# Refining a minibinder against a DUF3090 protein

The target, a DUF3090 domain-containing protein from an Actinomycetota bacterium: MTFYFDFENADAFATGAIGRPGERTFYLQVRAEGRTISVKCEKQQVAEMANHLRGMLNDMPEPAGGTTPDIAMLQGPVEQDFVLGTIGLGVDRAAMRMIVQLEEMIVLDLDDEEDLEDYLEEVEDDDELPASVVRVLLTPDQARAFCDVADMVVSSGRPPCRWCGAPLDPSGHACPKMN

The starting 68-residue binder: KIRVIISMFYPSEFSESFGKNFDVEKKIIFELIKELLKELDEDNLEKDIYVVSPDGKFLAYIKIYRLR

A model of the two together, with the target as the first chain:
């Protein structure tokens, strides 16, 4: 399933984990224009996004009022639309908007080195690989709510294995899920 | 027989044109994949690497492993 959405406004940008202790799956969720898009991700990706978004927020004027973290919590049912691969974060300071772009994970199946060269040529020919993309602009309040929920979700379990070579599932599992 | 998973992170200064046209970063990533492929063998069924650009504006995670 491949789609492209560019939302100039969001109702919410959310995160959370679903599943049993030790088997939780993390998600990002964009709710905008009557749509809900849920993206499977890793705990460390949530942590990194929150860290960098909060850095951007520290350079912005304080919001007029508090925000409720509730809006940045996952709303169910959560159905995976794609697996997160690429994250882009930015800020439009003139508009006072945070930029978030989420792109589907790149998966290559190779038999030899020539397959890799063929993939590179397809990218350079402007033949884009089929990939889902969601871009959304957030207000500082929406981004702060996301960061607050992300901090709670990430800190609710034991420290996870880093991106370092901790015990890994041969199918490409990156980190143990924490509760 | 070999699966490669690529994750990328642009932690700041992202713009609309920035998200899909990273020819230089993609070439660097593919050269790294070539080097990682040389490290797989019967005792090393998977390898990964974390990459950070010198200016810190591009991060990537690459995992390579044999399919069963």
């Amino acid at each position: 399933m491949t789609f492209y959405f560019d939302f100039e406004n969001a109702d919410a940008f959310a995160t959370g984990a679903i599943g049993r202790p030790g088997e939780r799956t993390f998600y990002l969720q964009v709710r905008a224009e009557g749509r809900t898009i849920s993206v499977k991700c890793e705990k460390q990706q949530v942590a990194e996004m929150a860290n960098h978004l909060r850095g951007m927020l520290n350079d912005m004027p304080e919001p007029a009022g508090g925000t409720t973290p509730d809006i940045a919590m996952l709303q169910g049912p959560v159905e995976q639309d794609f697996v997160l691969g690429t994250i882009g974060l930015g800020v439009d300071r003139a508009a006072m908007r945070m930029i978030v772009q989420l792109e589907e994970m790149i998966v290559l199946d190779l038999d030899d080195e020539e397959d890799l060269e063929d993939y590179l040529e397809e990218v350079e020919d402007d033949d884009e690989l089929p990939a889902s993309v969601v871009r959304v602009l957030l207000t500082p309040d929406q981004a702060r709510a996301f960061c607050d929920v992300a901090d709670m979700v990430v800190s609710s379990g034991r420290p996870p294995c880093r991106w370092c070579g901790a015990p890994l599932d041969p199918s490409g599992h990156a980190c143990p899920k924490m509760n | 027989k070999i699966r490669v998973i690529i994750s990328m992170f642009y932690p700041s200064e992202f713009s609309e044109s920035f998200g899909k046209n990273f020819d230089v970063e993609k070439k660097i990533i593919f050269e790294l994949i070539k080097e990682l492929l040389k490290e797989l063998d019967e005792d090393n069924l998977e390898k990964d690497i974390y990459v950070v650009s010198p200016d810190g504006k591009f991060l990537a995670y690459i995992k390579i492993y044999r399919l069963r």

The binder's first strand paired with the target's backbone at G85–L89 and I106–L110, while its first helix lay against target residues E113–E124. Below, residues numbered under 40 are the binder's and the rest are the target's. All structures and binding outcomes here were computed, not measured. Each round changed the best design so far, called the parent.

## Round 1: K34→R and L37→Y

This variant was predicted to bind far less tightly than the parent. Helix residue K34 had touched target E113 and L116 and formed a salt bridge with E117; L37 had no steady contact. The variant could not be placed reliably, leaving the cause unclear.

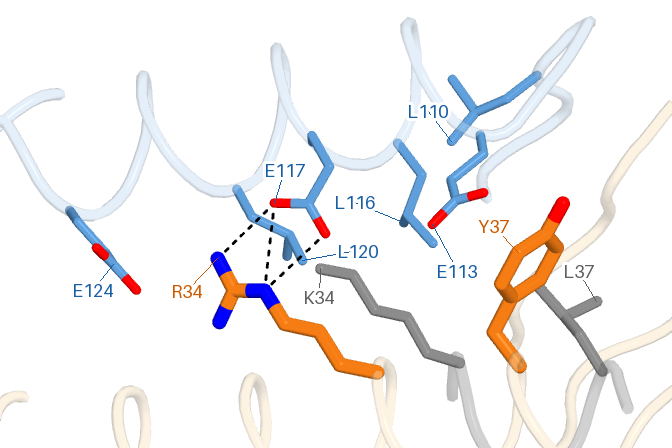
K34→R and L37→Y near target L110, E113 and E117, with old side chains gray, new ones orange and target residues blue. Throughout, dashed lines are the polar contacts of just the one model drawn; only those that persist from model to model count as bonds in the text.

## Round 2: I5→T and F30→L

For predicted binding, this pair was harmful. On the strand, T5 kept isoleucine's contact with target M105 and added V107. On the helix, F30 had covered L116, Y119 and L120, but leucine missed Y119, perhaps for lack of reach. Binder F14 also lost its hold on L89.

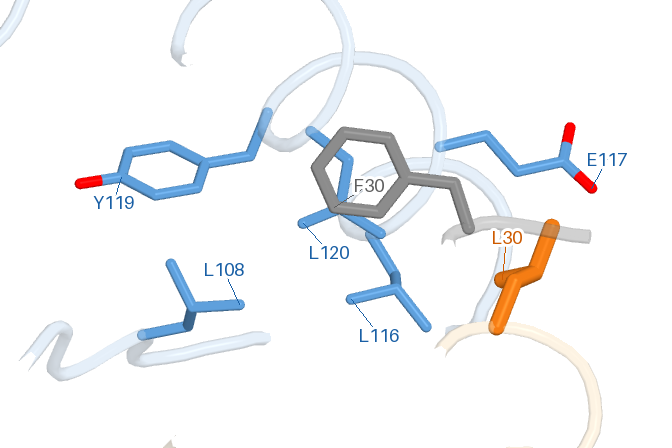
F30→L beside target L116, Y119 and L120.

## Round 3: I5→T and K34→R

The short version: likely better binding, so both changes were carried forward. T5 still touched target M105. R34 kept the E117 salt bridge without lysine's other contacts, and binder L37 gained L110. Threonine suits strands and arginine pairs well with glutamate, but neither change was isolated. Their success together cast suspicion on their earlier partners, L37→Y and F30→L.

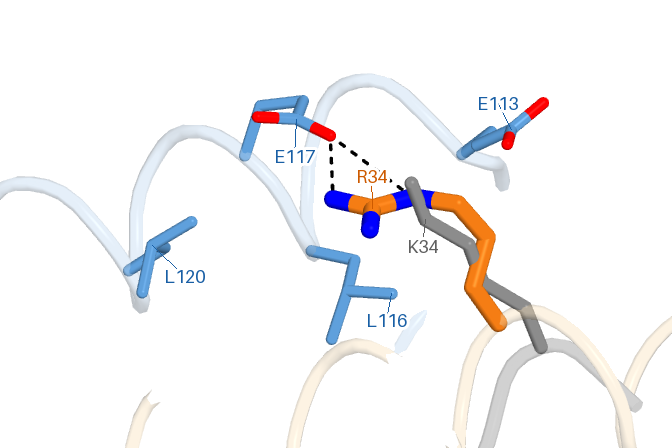
K34→R beside target E113, L116 and E117.

## Round 4: P11→I and F30→L

This pair vs. the new parent: predicted to be much weaker. In the loop, I11 touched target H52 as proline had. F30 had spanned L108, L116, Y119, L120 and V123, whereas leucine retained only L120, and the binder shifted. Poorer hydrophobic packing or a loop loosened without proline could have been responsible.

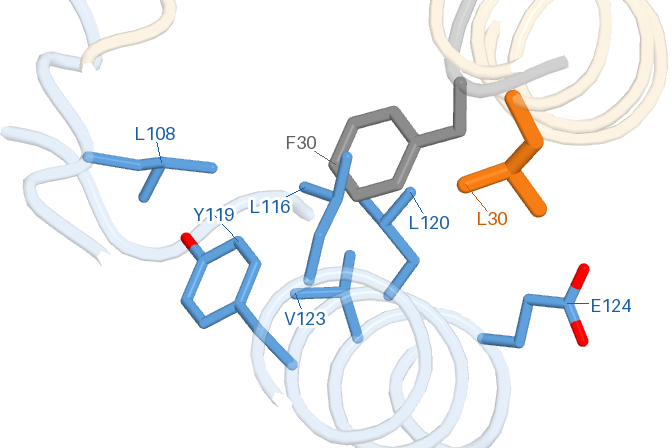
F30→L among target L108, L116, Y119, L120 and V123.

## Round 5: K27→R and I33→V

Carrying these helix changes, the modelled complex appeared more stable, and the variant became the parent. K27 had formed a salt bridge with target E124; R27 paired with D127 instead. V33 gave up isoleucine's contact with L116. Elsewhere, binder F22 gained E124 and K26 formed a salt bridge with E103, while F30 left L108 and L116. The benefit may have come from this broader resettling.

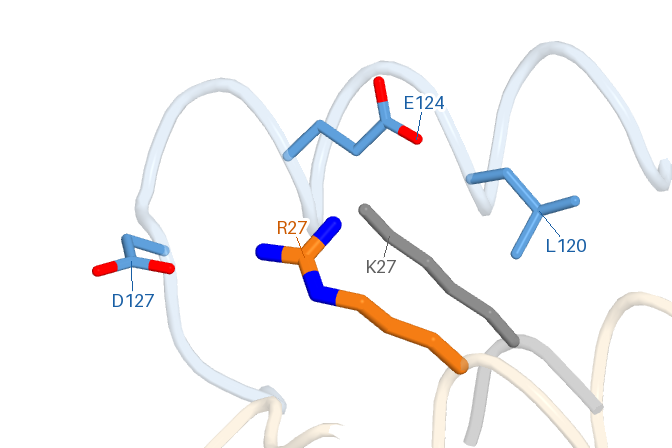
K27→R near target E124 and D127.

## Round 6: F22→K and F30→L

With these changes, the parent was expected to remain by far the better binder. Loop residue F22 had rested on target V123, E124 and L129; lysine found no steady partner. F30, by now against I106, Y119, L120 and L129, gave way to a leucine touching L116 and L120. Removing both rings probably left this greasy patch poorly covered.

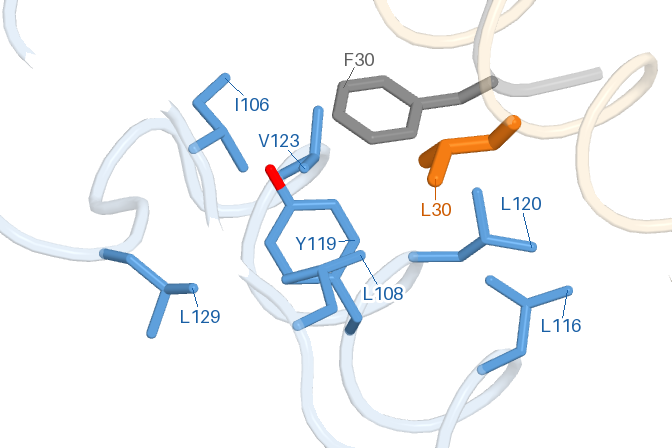
F30→L near target I106, Y119, L120 and L129.

## Round 7: S12→T and L37→Y

This variant was predicted to bind much less tightly. Loop residue S12 had grazed target M56 and L89, and threonine settled against L89. L37 had only brushed L110 and L116, whereas tyrosine contacted L110, D112 and E113, hydrogen bonding to the E113 backbone. Yet binder F22 lost V123 and E124, and D23 approached the like-charged D126. The bulky ring may have displaced the helix.

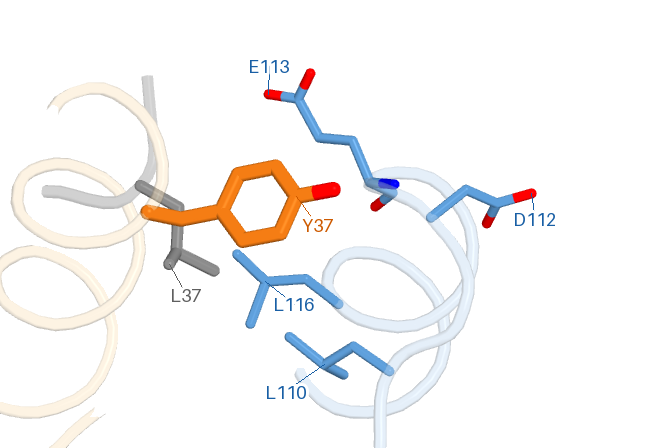
L37→Y beside target L110, D112 and E113.

## Round 8: T5→I and F9→W

For predicted binding, these strand changes were very harmful. I5 touched target M105 and V107 just as threonine had. W9 kept phenylalanine's contacts with E48, H52, I87 and L89 and added M49, but neighboring Y10 lost its backbone hydrogen bond with L89. The larger ring may have strained the strand pairing, though restoring isoleucine could also have cost something.

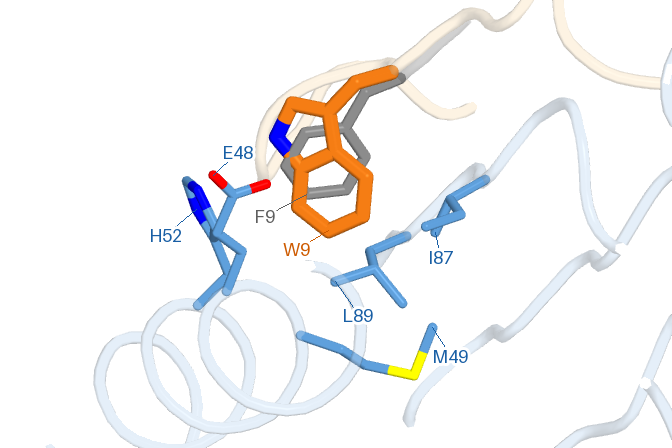
F9→W among target E48, M49, H52, I87 and L89.

## Round 9: K26→E and F30→L

The short version: likely far worse binding. Helix residue K26 had paired with target E103 and touched L129; glutamate merely grazed I106, and its charge was presumably unwelcome on this acidic surface. L30 kept Y119 and L120 and reached V123, but lost I106 and L129. The R27–D127 salt bridge also disappeared.

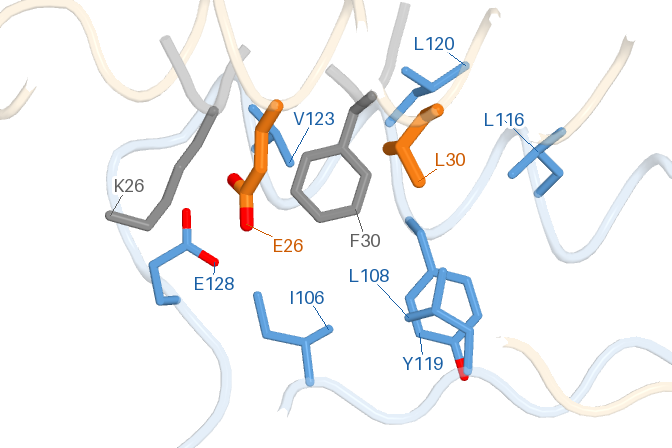
K26→E and F30→L near target I106, Y119, L120 and V123.

## Round 10: F22→K and L37→Y

This pair vs. the parent: much weaker, by prediction. K22 abandoned phenylalanine's patch on target V123, E124 and L129 for a salt bridge with E103, which binder K26 lost. Y37 again lay against L110, D112 and E113. Swapping one lysine for another at E103 probably did little to repay the lost aromatic packing.

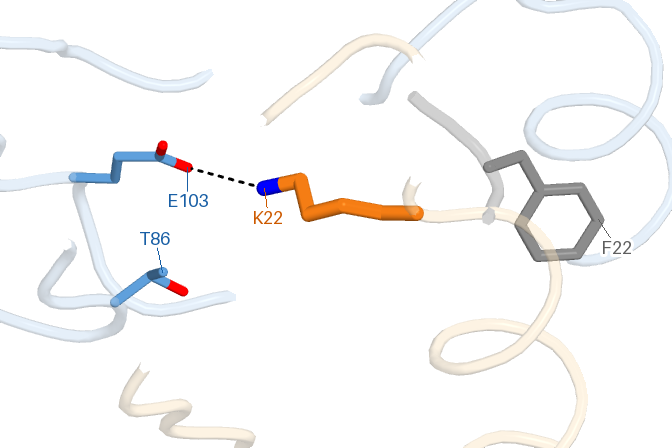
F22→K near target T86 and E103, with the old binder laid onto the new pose.

## Round 11: R3→S and F14→Y

Carrying these changes, the modelled complex appeared far less stable. Strand residue R3 had touched target V107 and paired with D109, a salt bridge serine cannot make. Loop residue F14 had lain over G88, L89 and Q101. No trustworthy binding arrangement emerged, so the new contacts were unknown.

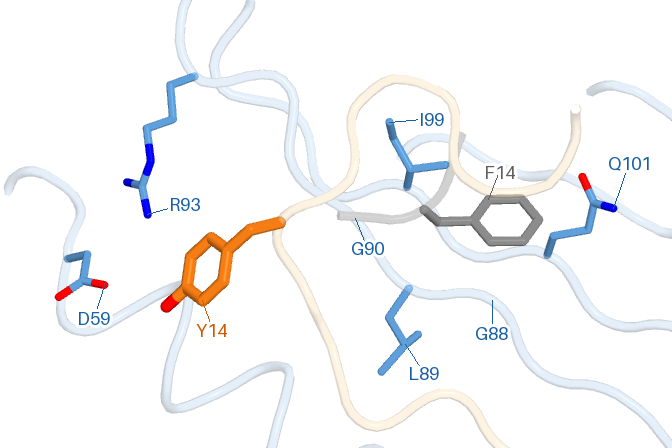
F14→Y near target G88, L89 and Q101, with the variant laid onto the parent's pose.

## Round 12: I6→Y and M8→V

With this pair, the parent was expected to be the much better binder. I6 had packed against target I106 and bonded to its backbone; M8 had touched T86 and made backbone bonds with G85 and I87. Reshaping both side chains may have disturbed this stretch of strand, but the variant's placement was too uncertain to tell.

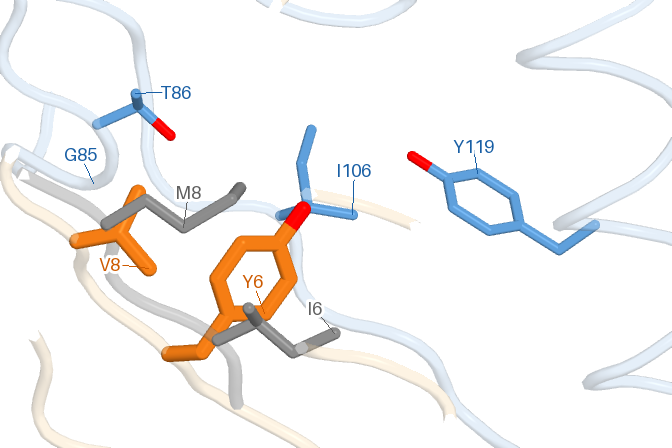
I6→Y and M8→V near target G85, T86, I106 and Y119.

## Round 13: I6→M and F14→L

This variant was predicted to bind far less tightly. M6 kept isoleucine's contacts with target I106 and added L108, while L14 kept phenylalanine's and added I99. These local contacts did not explain the decline. Farther away, however, binder F22 lost V123 and E124, and K26 lost E103.

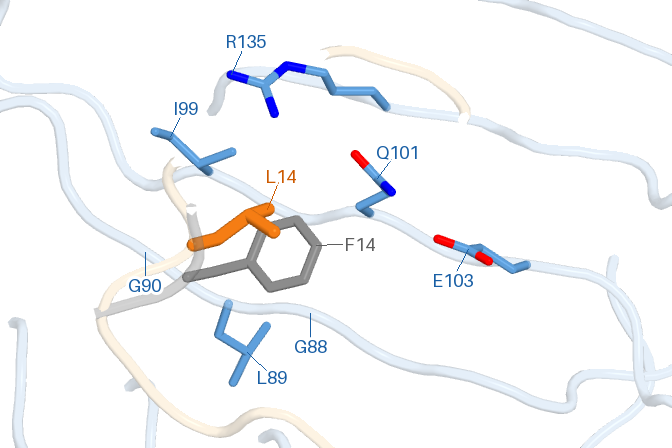
F14→L among target G88, L89, I99 and Q101.

## Round 14: F14→Y and F18→A

For predicted binding, these loop changes were very harmful. Y14 moved from target G88, L89 and Q101 to G90 and I99, hydrogen bonding to R135 but losing the backbone bond with L89. F18 had rested on Q101 and R135, which alanine failed to hold. The two phenylalanines may have anchored the loop together.

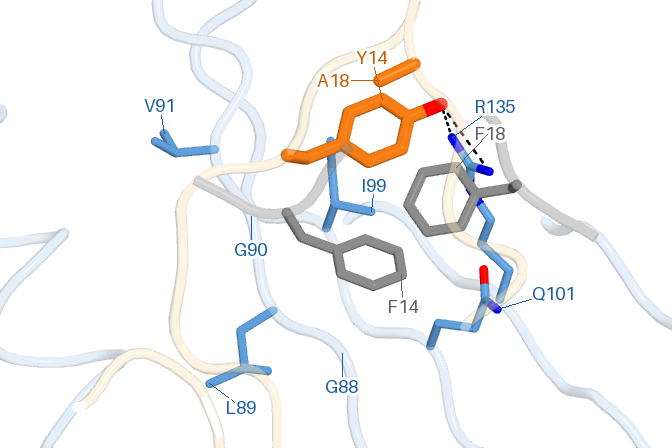
F14→Y and F18→A near target L89, I99, Q101 and R135.

## Round 15: T5→S and I6→M

The short version: likely much worse binding. S5 kept target M105 but lost V107, and M6 again added L108 to I106. Binder F22 and K26 lost the same partners as in round 13. Both changes removed β-branched side chains, which favor strands, so the strand may have become less firm.

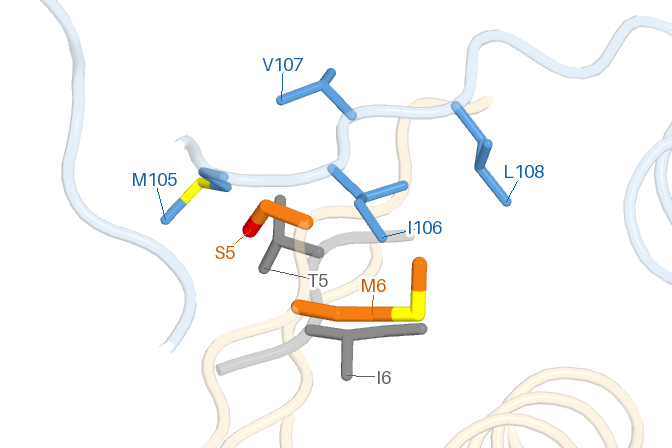
T5→S and I6→M along target M105, I106, V107 and L108.

## Round 16: S7→L and E16→Y

This pair vs. the parent: predicted to be far weaker. Strand residue S7 had sat against target G85, and the backbone of loop residue E16 had hydrogen bonded to R135. Leucine may have crowded the strand, but without a dependable model of the complex, that remained a guess.

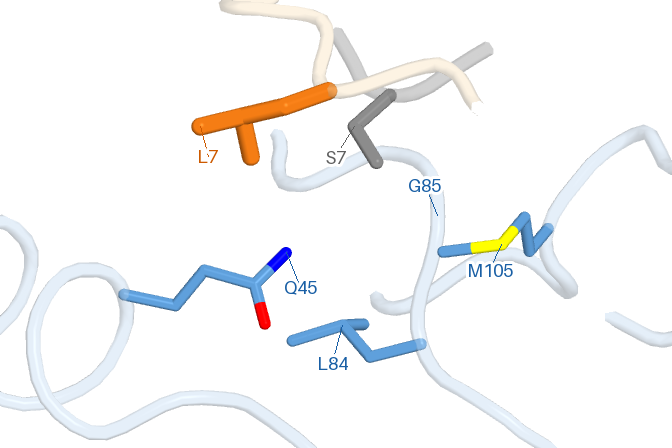
S7→L near target Q45, L84 and G85, with the variant laid onto the parent's pose.

## Round 17: F9→Y and P11→D

Carrying these changes, the modelled complex appeared much less stable. Y9 gained a hydrogen bond to target H52 and kept I87 and L89, but lost E48. D11 touched L89 instead of proline's partner, H52, and binder F22 again lost V123 and E124. Added polarity beside hydrophobic residues, or a looser loop, may have outweighed the new bond.

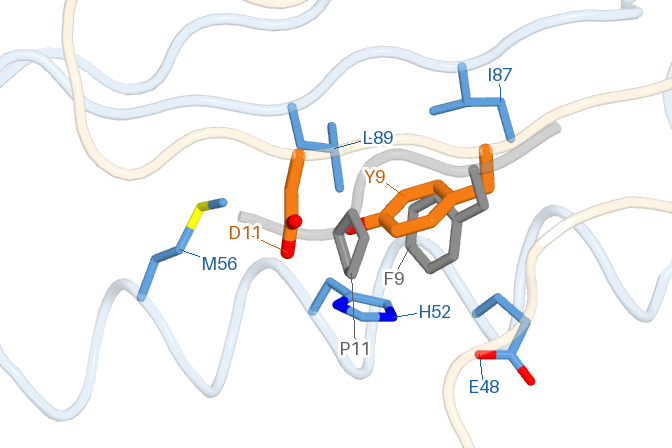
F9→Y and P11→D near target E48, H52, I87 and L89.

## The best design and what the target wants

The round 5 design, carrying I5→T, K27→R, I33→V and K34→R, was best overall, with a confidently modelled interface and far better predicted binding than the start.

Its sequence: KIRVTISMFYPSEFSESFGKNFDVEKRIIFELVRELLKELDEDNLEKDIYVVSPDGKFLAYIKIYRLR

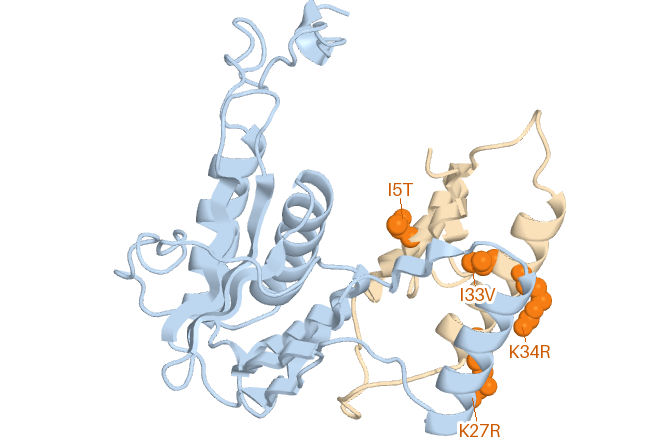
The final complex, with the target pale blue, the binder pale orange and side chains that differ from the start as orange spheres.

Because changes came in pairs, lessons about single positions remain inferences. The predictions favor a binder strand, positions 2–10, paired with the target's backbone, with β-branched T5 and I6, small S7, and M8 against T86. They favor phenylalanine at 9 beside target H52 and I87, at 14 and 18 around Q101, and at 22 and 30 on the patch formed by Y119, L120, V123 and L129. They also favor positive side chains facing the target's acids: R3 with D109, K26 with E103, R27 with D127 and R34 with E117.

The predictions argue against leucine at 30, tyrosine at 37, lysine at 22, methionine at 6, reversing the charge at 26, enlarging F9, and replacing P11 or F14. Extra local contacts often accompanied weaker predicted binding, especially when F22 slipped from its patch, so a change is best judged across the whole interface.